The target was uL24, a protein of the large subunit of the bacterial ribosome. The site on it was a surface made mostly of strands, where hydrophobic side chains lay among many charged ones.

The target sequence was: MAARIRRDDTVEVNTGKDRGKRAQVRQVLPREDRVVLHGLNIVKKHRRQQSPTEPSGIIEVEAPLHLSNVAVVCPSCTKAVRVGFKRLEDGRKVRVCRGCGEAID

The starting design, a helical minibinder of 87 residues, was: DHYIKLSLKEIIPMVKAYRSMAEEMIRNRDKVSIDDVKETEEQIKAFSEIAEDFRHIDPELIERLLKELEELREMLRELIKELEKNQ

Co-folded model of the target and the binder:
Amino acid sequence: MAARIRRDDTVEVNTGKDRGKRAQVRQVLPREDRVVLHGLNIVKKHRRQQSPTEPSGIIEVEAPLHLSNVAVVCPSCTKAVRVGFKRLEDGRKVRVCRGCGEAID
Amino acid sequence: DHYIKLSLKEIIPMVKAYRSMAEEMIRNRDKVSIDDVKETEEQIKAFSEIAEDFRHIDPELIERLLKELEELREMLRELIKELEKNQ
């Protein structure tokens, strides 16, 4: 799996109601081309009282967001950037910021 | 007022996300925050209630997914008990 976006990355949302907001990646779903972000892309549902011990209220769930709608925030330059890859001398492949050139990993 | 409506096509990816998160927490039980496990269990409960709204569209699929979600919640509740014992 060639992962442009990984768990615990900071990303910036580039479309929709959360456009411009940043969050950490909670989970990557590579087969679905989606990610789940901490605290963004929230689905809300009004919960009616279902029992005396479960009062009414608002349910909030973090819904998956398509990868095309997010960009990695480079930790070095703090901008939402495109990700490149380069091979280190020991053979490892690392992500690099196409904006500032620093390694992201 | 700022929310996203969920569609049926998003139900399966969410179940897969919850499975992956639960499995990761169990694999890393010695490093995981009990509050994060509790939050995830509550998110799965909330999502199950949302998924119920889709039962009329595909009853057999939703029933299978709800069963899986309940199994994940049971796993997380057991992890919570284990972590509380270590406090």

A structure prediction model supplied every structure and outcome here, and none was measured in an assay.

At the start, the binder's N-terminal loop ran along the target, with I4 hydrogen-bonded, backbone to backbone, to target I42. Helix 1 placed M14 against target A63 and P64, and M21 against target Q27. Helix 2 rested I50 on target K45 and V61 and formed salt bridges around it. Each mutant was compared with the parent, meaning the best design up to that point.

The mutant carrying I4V and D53N was a poorer predicted binder. In the parent, I4 lay against target N41 and V43, and D53 paired with target K45. Valine is shorter and asparagine is uncharged, so either mutation could have weakened a contact, but the model could not place the mutant reliably.

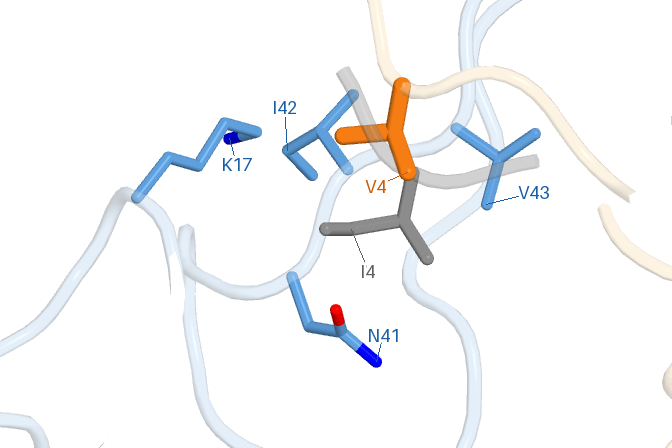
I4V is shown near target K17, N41, I42 and V43, with the old side chain gray, the new one orange and the target's residues blue. In every panel, a dashed line is a polar contact in that particular model; a bond that most other predictions lack is treated as absent in the text.

Combining I4V with M14H and Q43N was predicted to be deleterious. Besides trimming the loop residue, this put a polar ring where M14 had met target A63 and P64, and shortened the helix 2 glutamine that hydrogen-bonded to the backbone of target E62. With no trustworthy pose, the effects could not be separated.

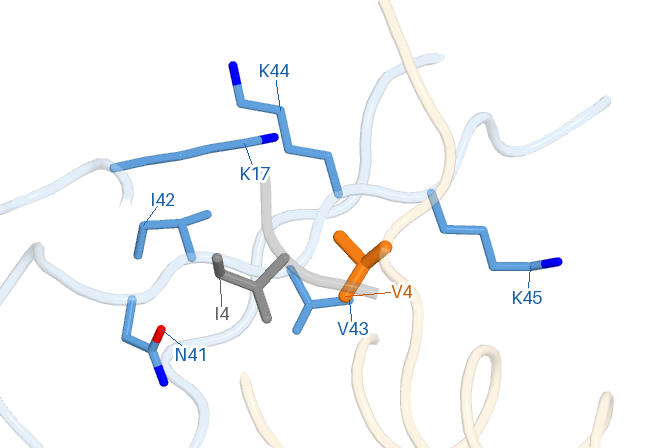
I4V is overlaid on the parent's pose, near target K17, N41, I42, V43, K44 and K45.

H2W, S20N and K45N together were inferior by the score, and the mutant's placement was uncertain. H2 had only grazed target K17 and I42, and S20 had no stable partner. Binder K45 had formed a salt bridge with target E54, which asparagine cannot do, though the bulky tryptophan might also have mattered.

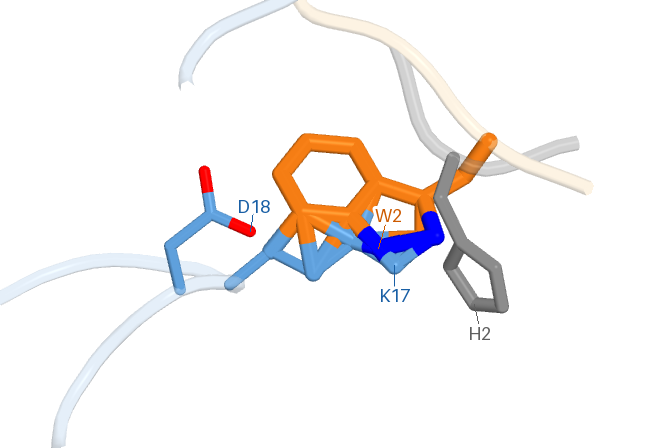
H2W is shown with target K17 and D18.

A17Y with I50N was predicted to destabilize the complex. A17, on helix 1, had just brushed target L29, so tyrosine may have lacked room. Asparagine was probably a poor substitute for I50 against target V61 and the hydrocarbon stem of target K45. No dependable pose emerged to test either idea.

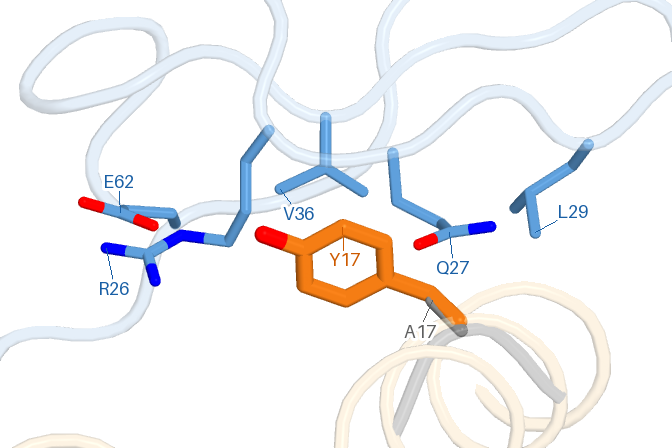
A17Y is overlaid on the parent's pose, near target R26, Q27, L29, V36 and E62.

D1Y, L6F and I50D made a poorer predicted binder, also without a clear pose. D1 had been at the fringe of target K17, while L6 had rested on target V43. A charge at position 50 would be costly to bury, and both polar substitutions there suggested a need for a hydrophobic residue, although neither came alone.

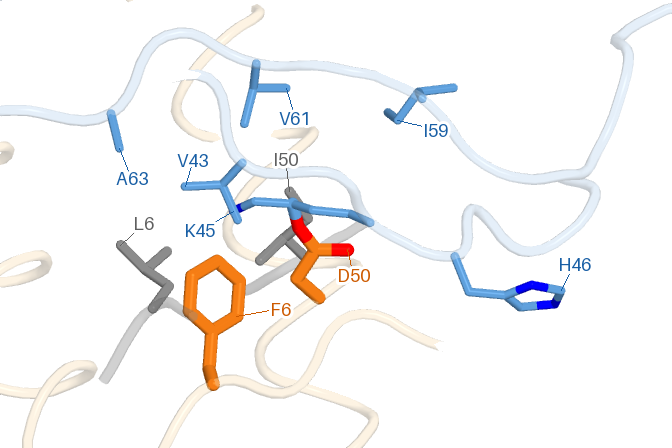
I50D and L6F are shown with target V43, K45, H46, I59, V61 and A63.

The helix 2 pair A46D and D53S was predicted to be deleterious. The first brought a carboxylate to where alanine had lightly touched target I59 and V61, and the second removed the acid that paired with target K45. Both were plausible costs, but the model found no convincing arrangement, and the starting design remained the parent.

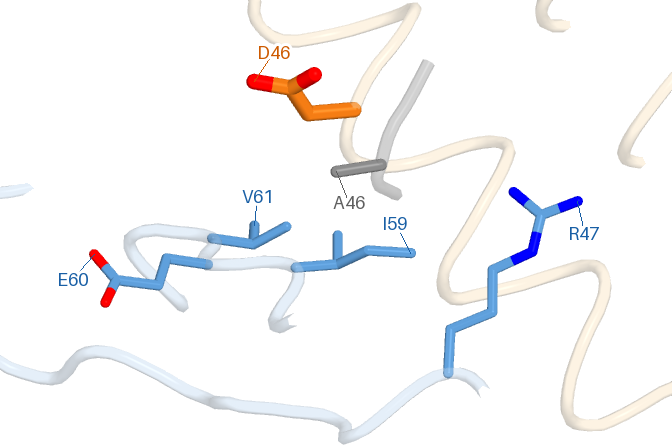
A46D is shown with target R47, I59, E60 and V61.

I4M with E60K was predicted to be neutral. Methionine kept the packing against target N41 and V43, although the backbone hydrogen bond to target I42 was no longer seen. Binder position 60, on helix 3, had no lasting contact before or after. Position 4 thus seemed to tolerate another long hydrophobic side chain, but the mutations were not kept.

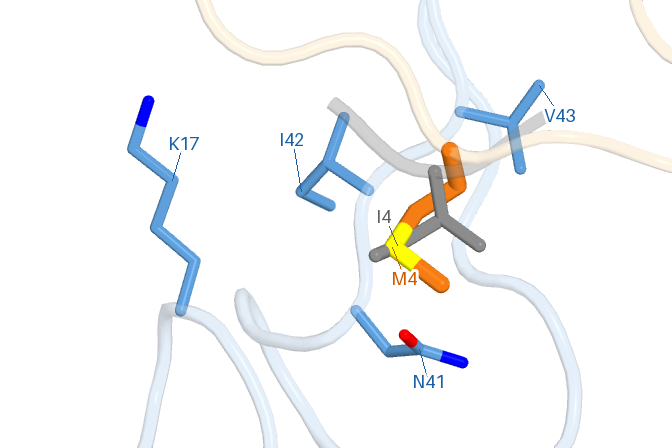
I4M is shown with target K17, N41, I42 and V43.

The mutant with A17L, S20T and E39M was inferior by the score. It enlarged the alanine near target L29, altered a serine with no regular partner, and removed the helix 2 salt bridge from E39 to target R26. The pose was too uncertain to say which mattered.

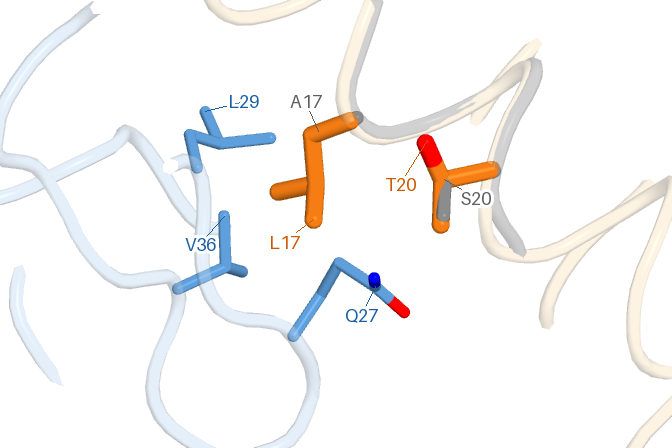
A17L and S20T are overlaid on the parent's pose, near target Q27, L29 and V36.

K16R, on its own, was predicted to be beneficial. On helix 1, lysine had hardly reached target E32, whereas arginine lay against it, perhaps helped by its broader charged end. The loop also engaged further: H2 met target I42, and Y3 both packed against and hydrogen-bonded to target E60. This mutant became the parent.

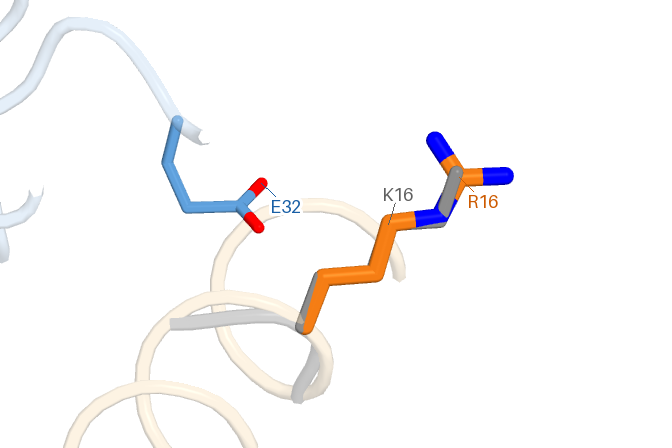
K16R is shown with target E32, with the old binder overlaid on the new pose.

Y3D, L6A and E49K gave a much poorer predicted binder, with no reliable pose. Y3 had lain against target I42, K44 and E60, and L6 against target V43, so the loop gave up considerable bulk. On helix 2, a lysine replaced the glutamate that paired with target R47. Lost packing and charge repulsion could both have contributed.

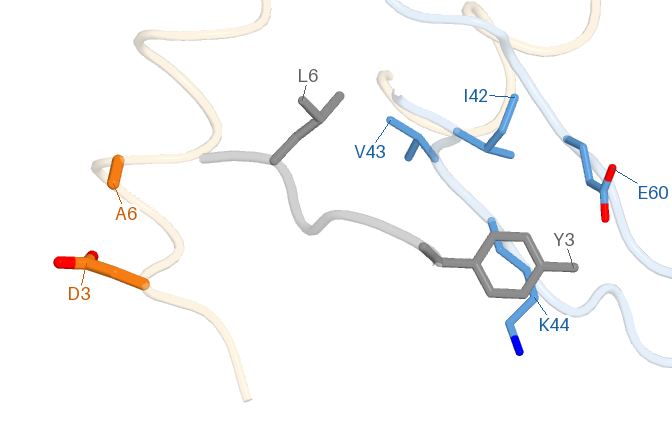
Y3D and L6A are overlaid on the parent's pose, near target I42, V43, K44 and E60.

E24Q, E39R and I44V were predicted to stabilize the complex greatly. On helix 1, E24 had only skimmed target Q27, while glutamine hydrogen-bonded to it and to the backbone of target V28. An amide can donate hydrogen bonds, which a carboxylate cannot. R39 traded the salt bridge with target R26 for one with target E62, yet still lay against R26 despite their like charges, as arginines often do. Position 44 stayed off the interface. The credit could not be divided, and all three mutations were carried forward.

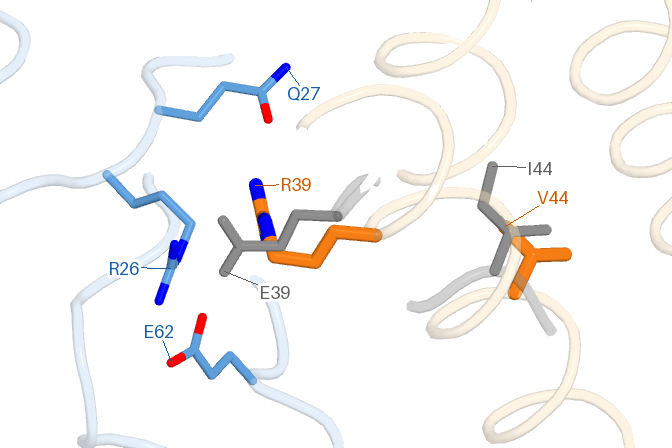
E39R and I44V are shown with target R26, Q27 and E62.

P13E was predicted to be deleterious. Proline, on helix 1, had made marginal contact with target R34, and glutamate formed a salt bridge with it. However, Y3 lost its contacts with target I42 and E60. The new ion pair may have shifted the binder at the loop's expense.

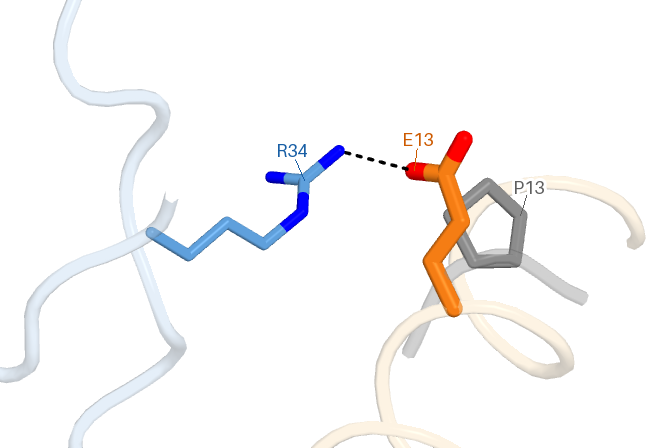
P13E is shown with target R34.

K31R left the score essentially unchanged. Neither side chain, in the loop after helix 1, held a contact with the target. Binder E42 lost a salt bridge to target R47 and binder K45 moved away from that like charge, with little net effect. The parent was retained.

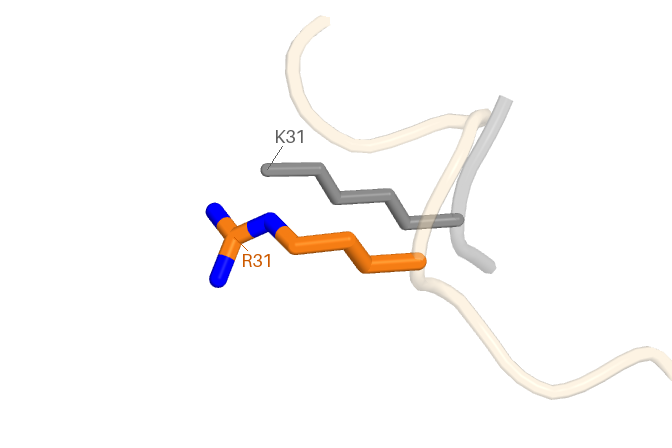
K31R is shown, with no target residue close enough to be drawn.

I4E with R27Q was far inferior by the score. Glutamate only grazed target V43 and K44, giving up isoleucine's packing and its backbone bond to target I42, and Y3 let go of target E60. R27Q, on helix 1, removed a positive charge near target R31, which should hardly have hurt. Since methionine had been tolerated, the likelier cause was a charge at hydrophobic position 4.

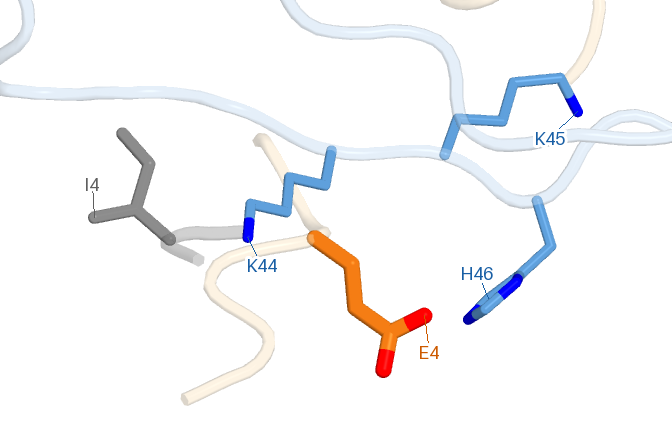
I4E is shown with target K44, K45 and H46, with the old binder overlaid on the new pose.

I34V and D36E produced a better predicted binder. Neither helix 2 position had held a target contact, and V34 still did not. E36, one methylene longer than aspartate, reached target R7 to form a salt bridge, while D1 and the backbone of Y3 engaged target K17. The added reach was a plausible explanation, though not isolated, and both mutations entered the parent.

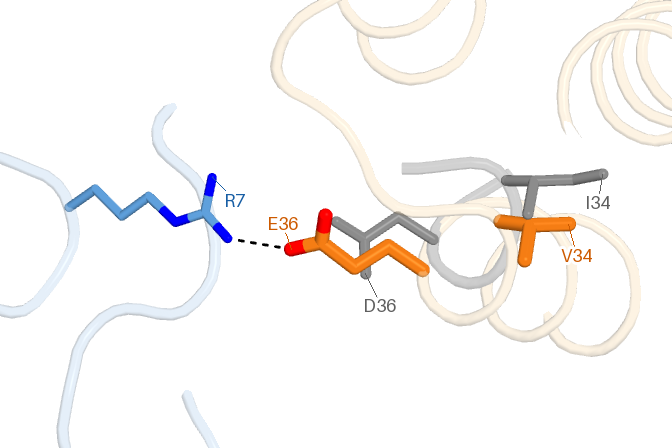
D36E and I34V are shown with target R7.

K31R with E74R was predicted to be strongly deleterious. Neither position touched the target consistently, before or after, yet Y3 lost its hold on target K17 and E60. K31R had been neutral in an earlier parent, which cast suspicion on the helix 3 charge reversal, but the contacts did not explain how it acted.

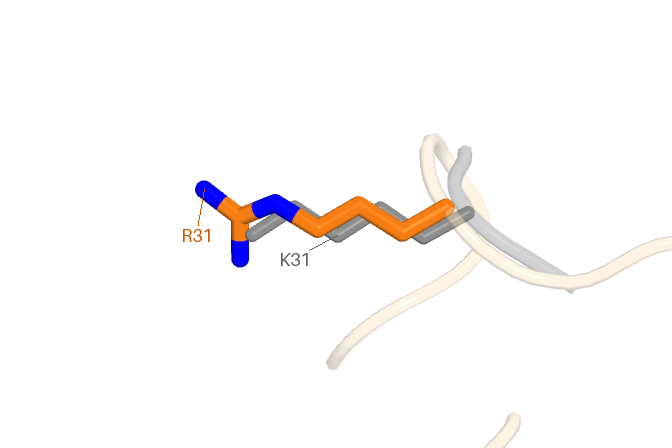
K31R is shown without target residues, none being near enough to draw.

P13E with M14I was predicted to destabilize the complex severely. E13 again paired with target R34, and I14 kept target P64 but not A63. Meanwhile D1 lost its salt bridge to target K17, and Y3 lost its packing on target I42 and its hydrogen bond to target E60. This echoed the loosening of the loop seen with P13E alone.

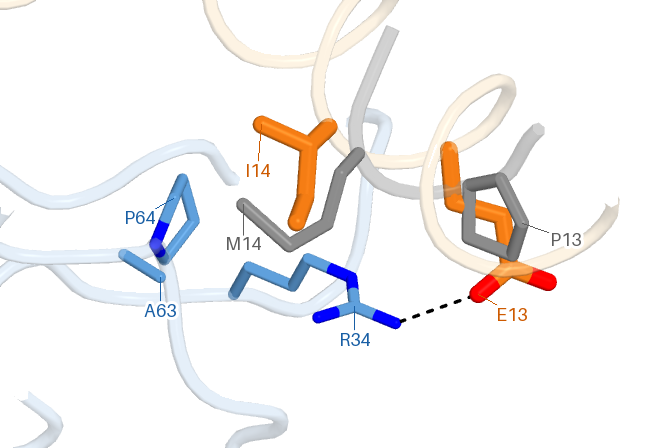
M14I and P13E are shown with target R34, A63 and P64.

M14I with E63D was superior by the score, and both were kept. Isoleucine again contacted target P64 without A63, and binder position 63, on helix 3, remained away from the target. No new contact accounted for the gain. It did suggest that the preceding mutant had suffered from P13E, or from that combination, rather than from isoleucine itself.

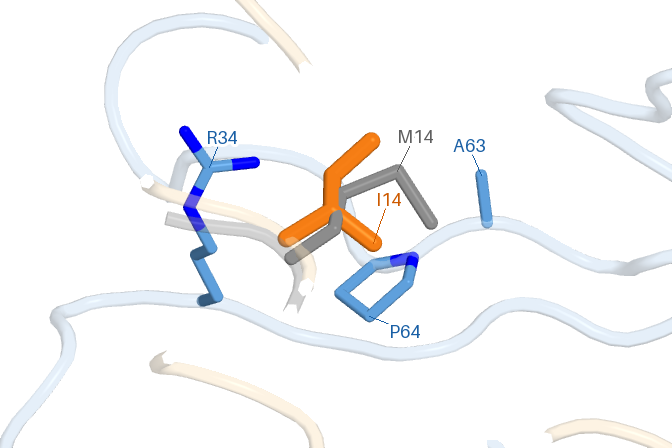
M14I is shown with target R34, A63 and P64.

That mutant was the best design overall, a far better predicted binder than the start, with a confidently modelled interface. It carried M14I, K16R, E24Q, I34V, D36E, E39R, I44V and E63D.

Its sequence was: DHYIKLSLKEIIPIVRAYRSMAEQMIRNRDKVSVDEVKRTEEQVKAFSEIAEDFRHIDPELIDRLLKELEELREMLRELIKELEKNQ

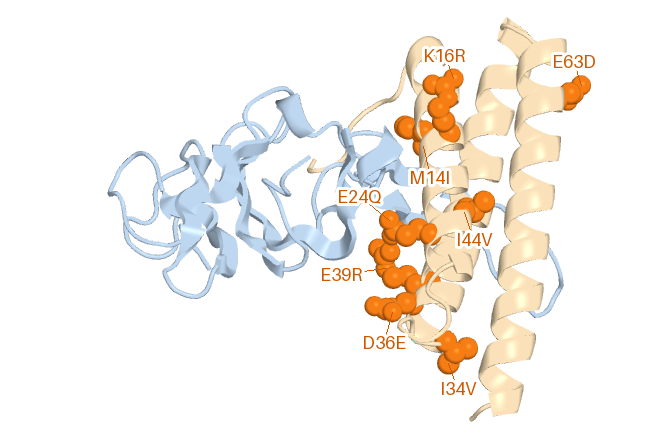
The whole final complex is shown with the target pale blue, the binder pale orange and the side chains that differ from the start as orange spheres.

For this target, the predictions favored a well-seated N-terminal loop, with an acid at position 1 for target K17, tyrosine at 3 against target I42, K44 and E60, and hydrophobic residues at 4 and 6 over target V43. On helix 1, they favored nonpolar residues at 14 and 17 by target P64 and at 21 by target Q27 and L29, with arginine at 16 and glutamine at 24. On helix 2, Q43 bonded to the target's backbone and I50 covered target V43, K45 and V61. Around them, the favored charges were E36 for target R7, R39 for target E62, E49 for target R47 and D53 for target K45.

The predictions disfavored glutamate at 13 and, less certainly because those mutations came in groups, a charge at 4, polar residues at 50, large residues at 17, loss of the acid at 53 and arginine at 74. Above all, they favored keeping the loop in place, since a new salt bridge elsewhere did not make up for loosening it.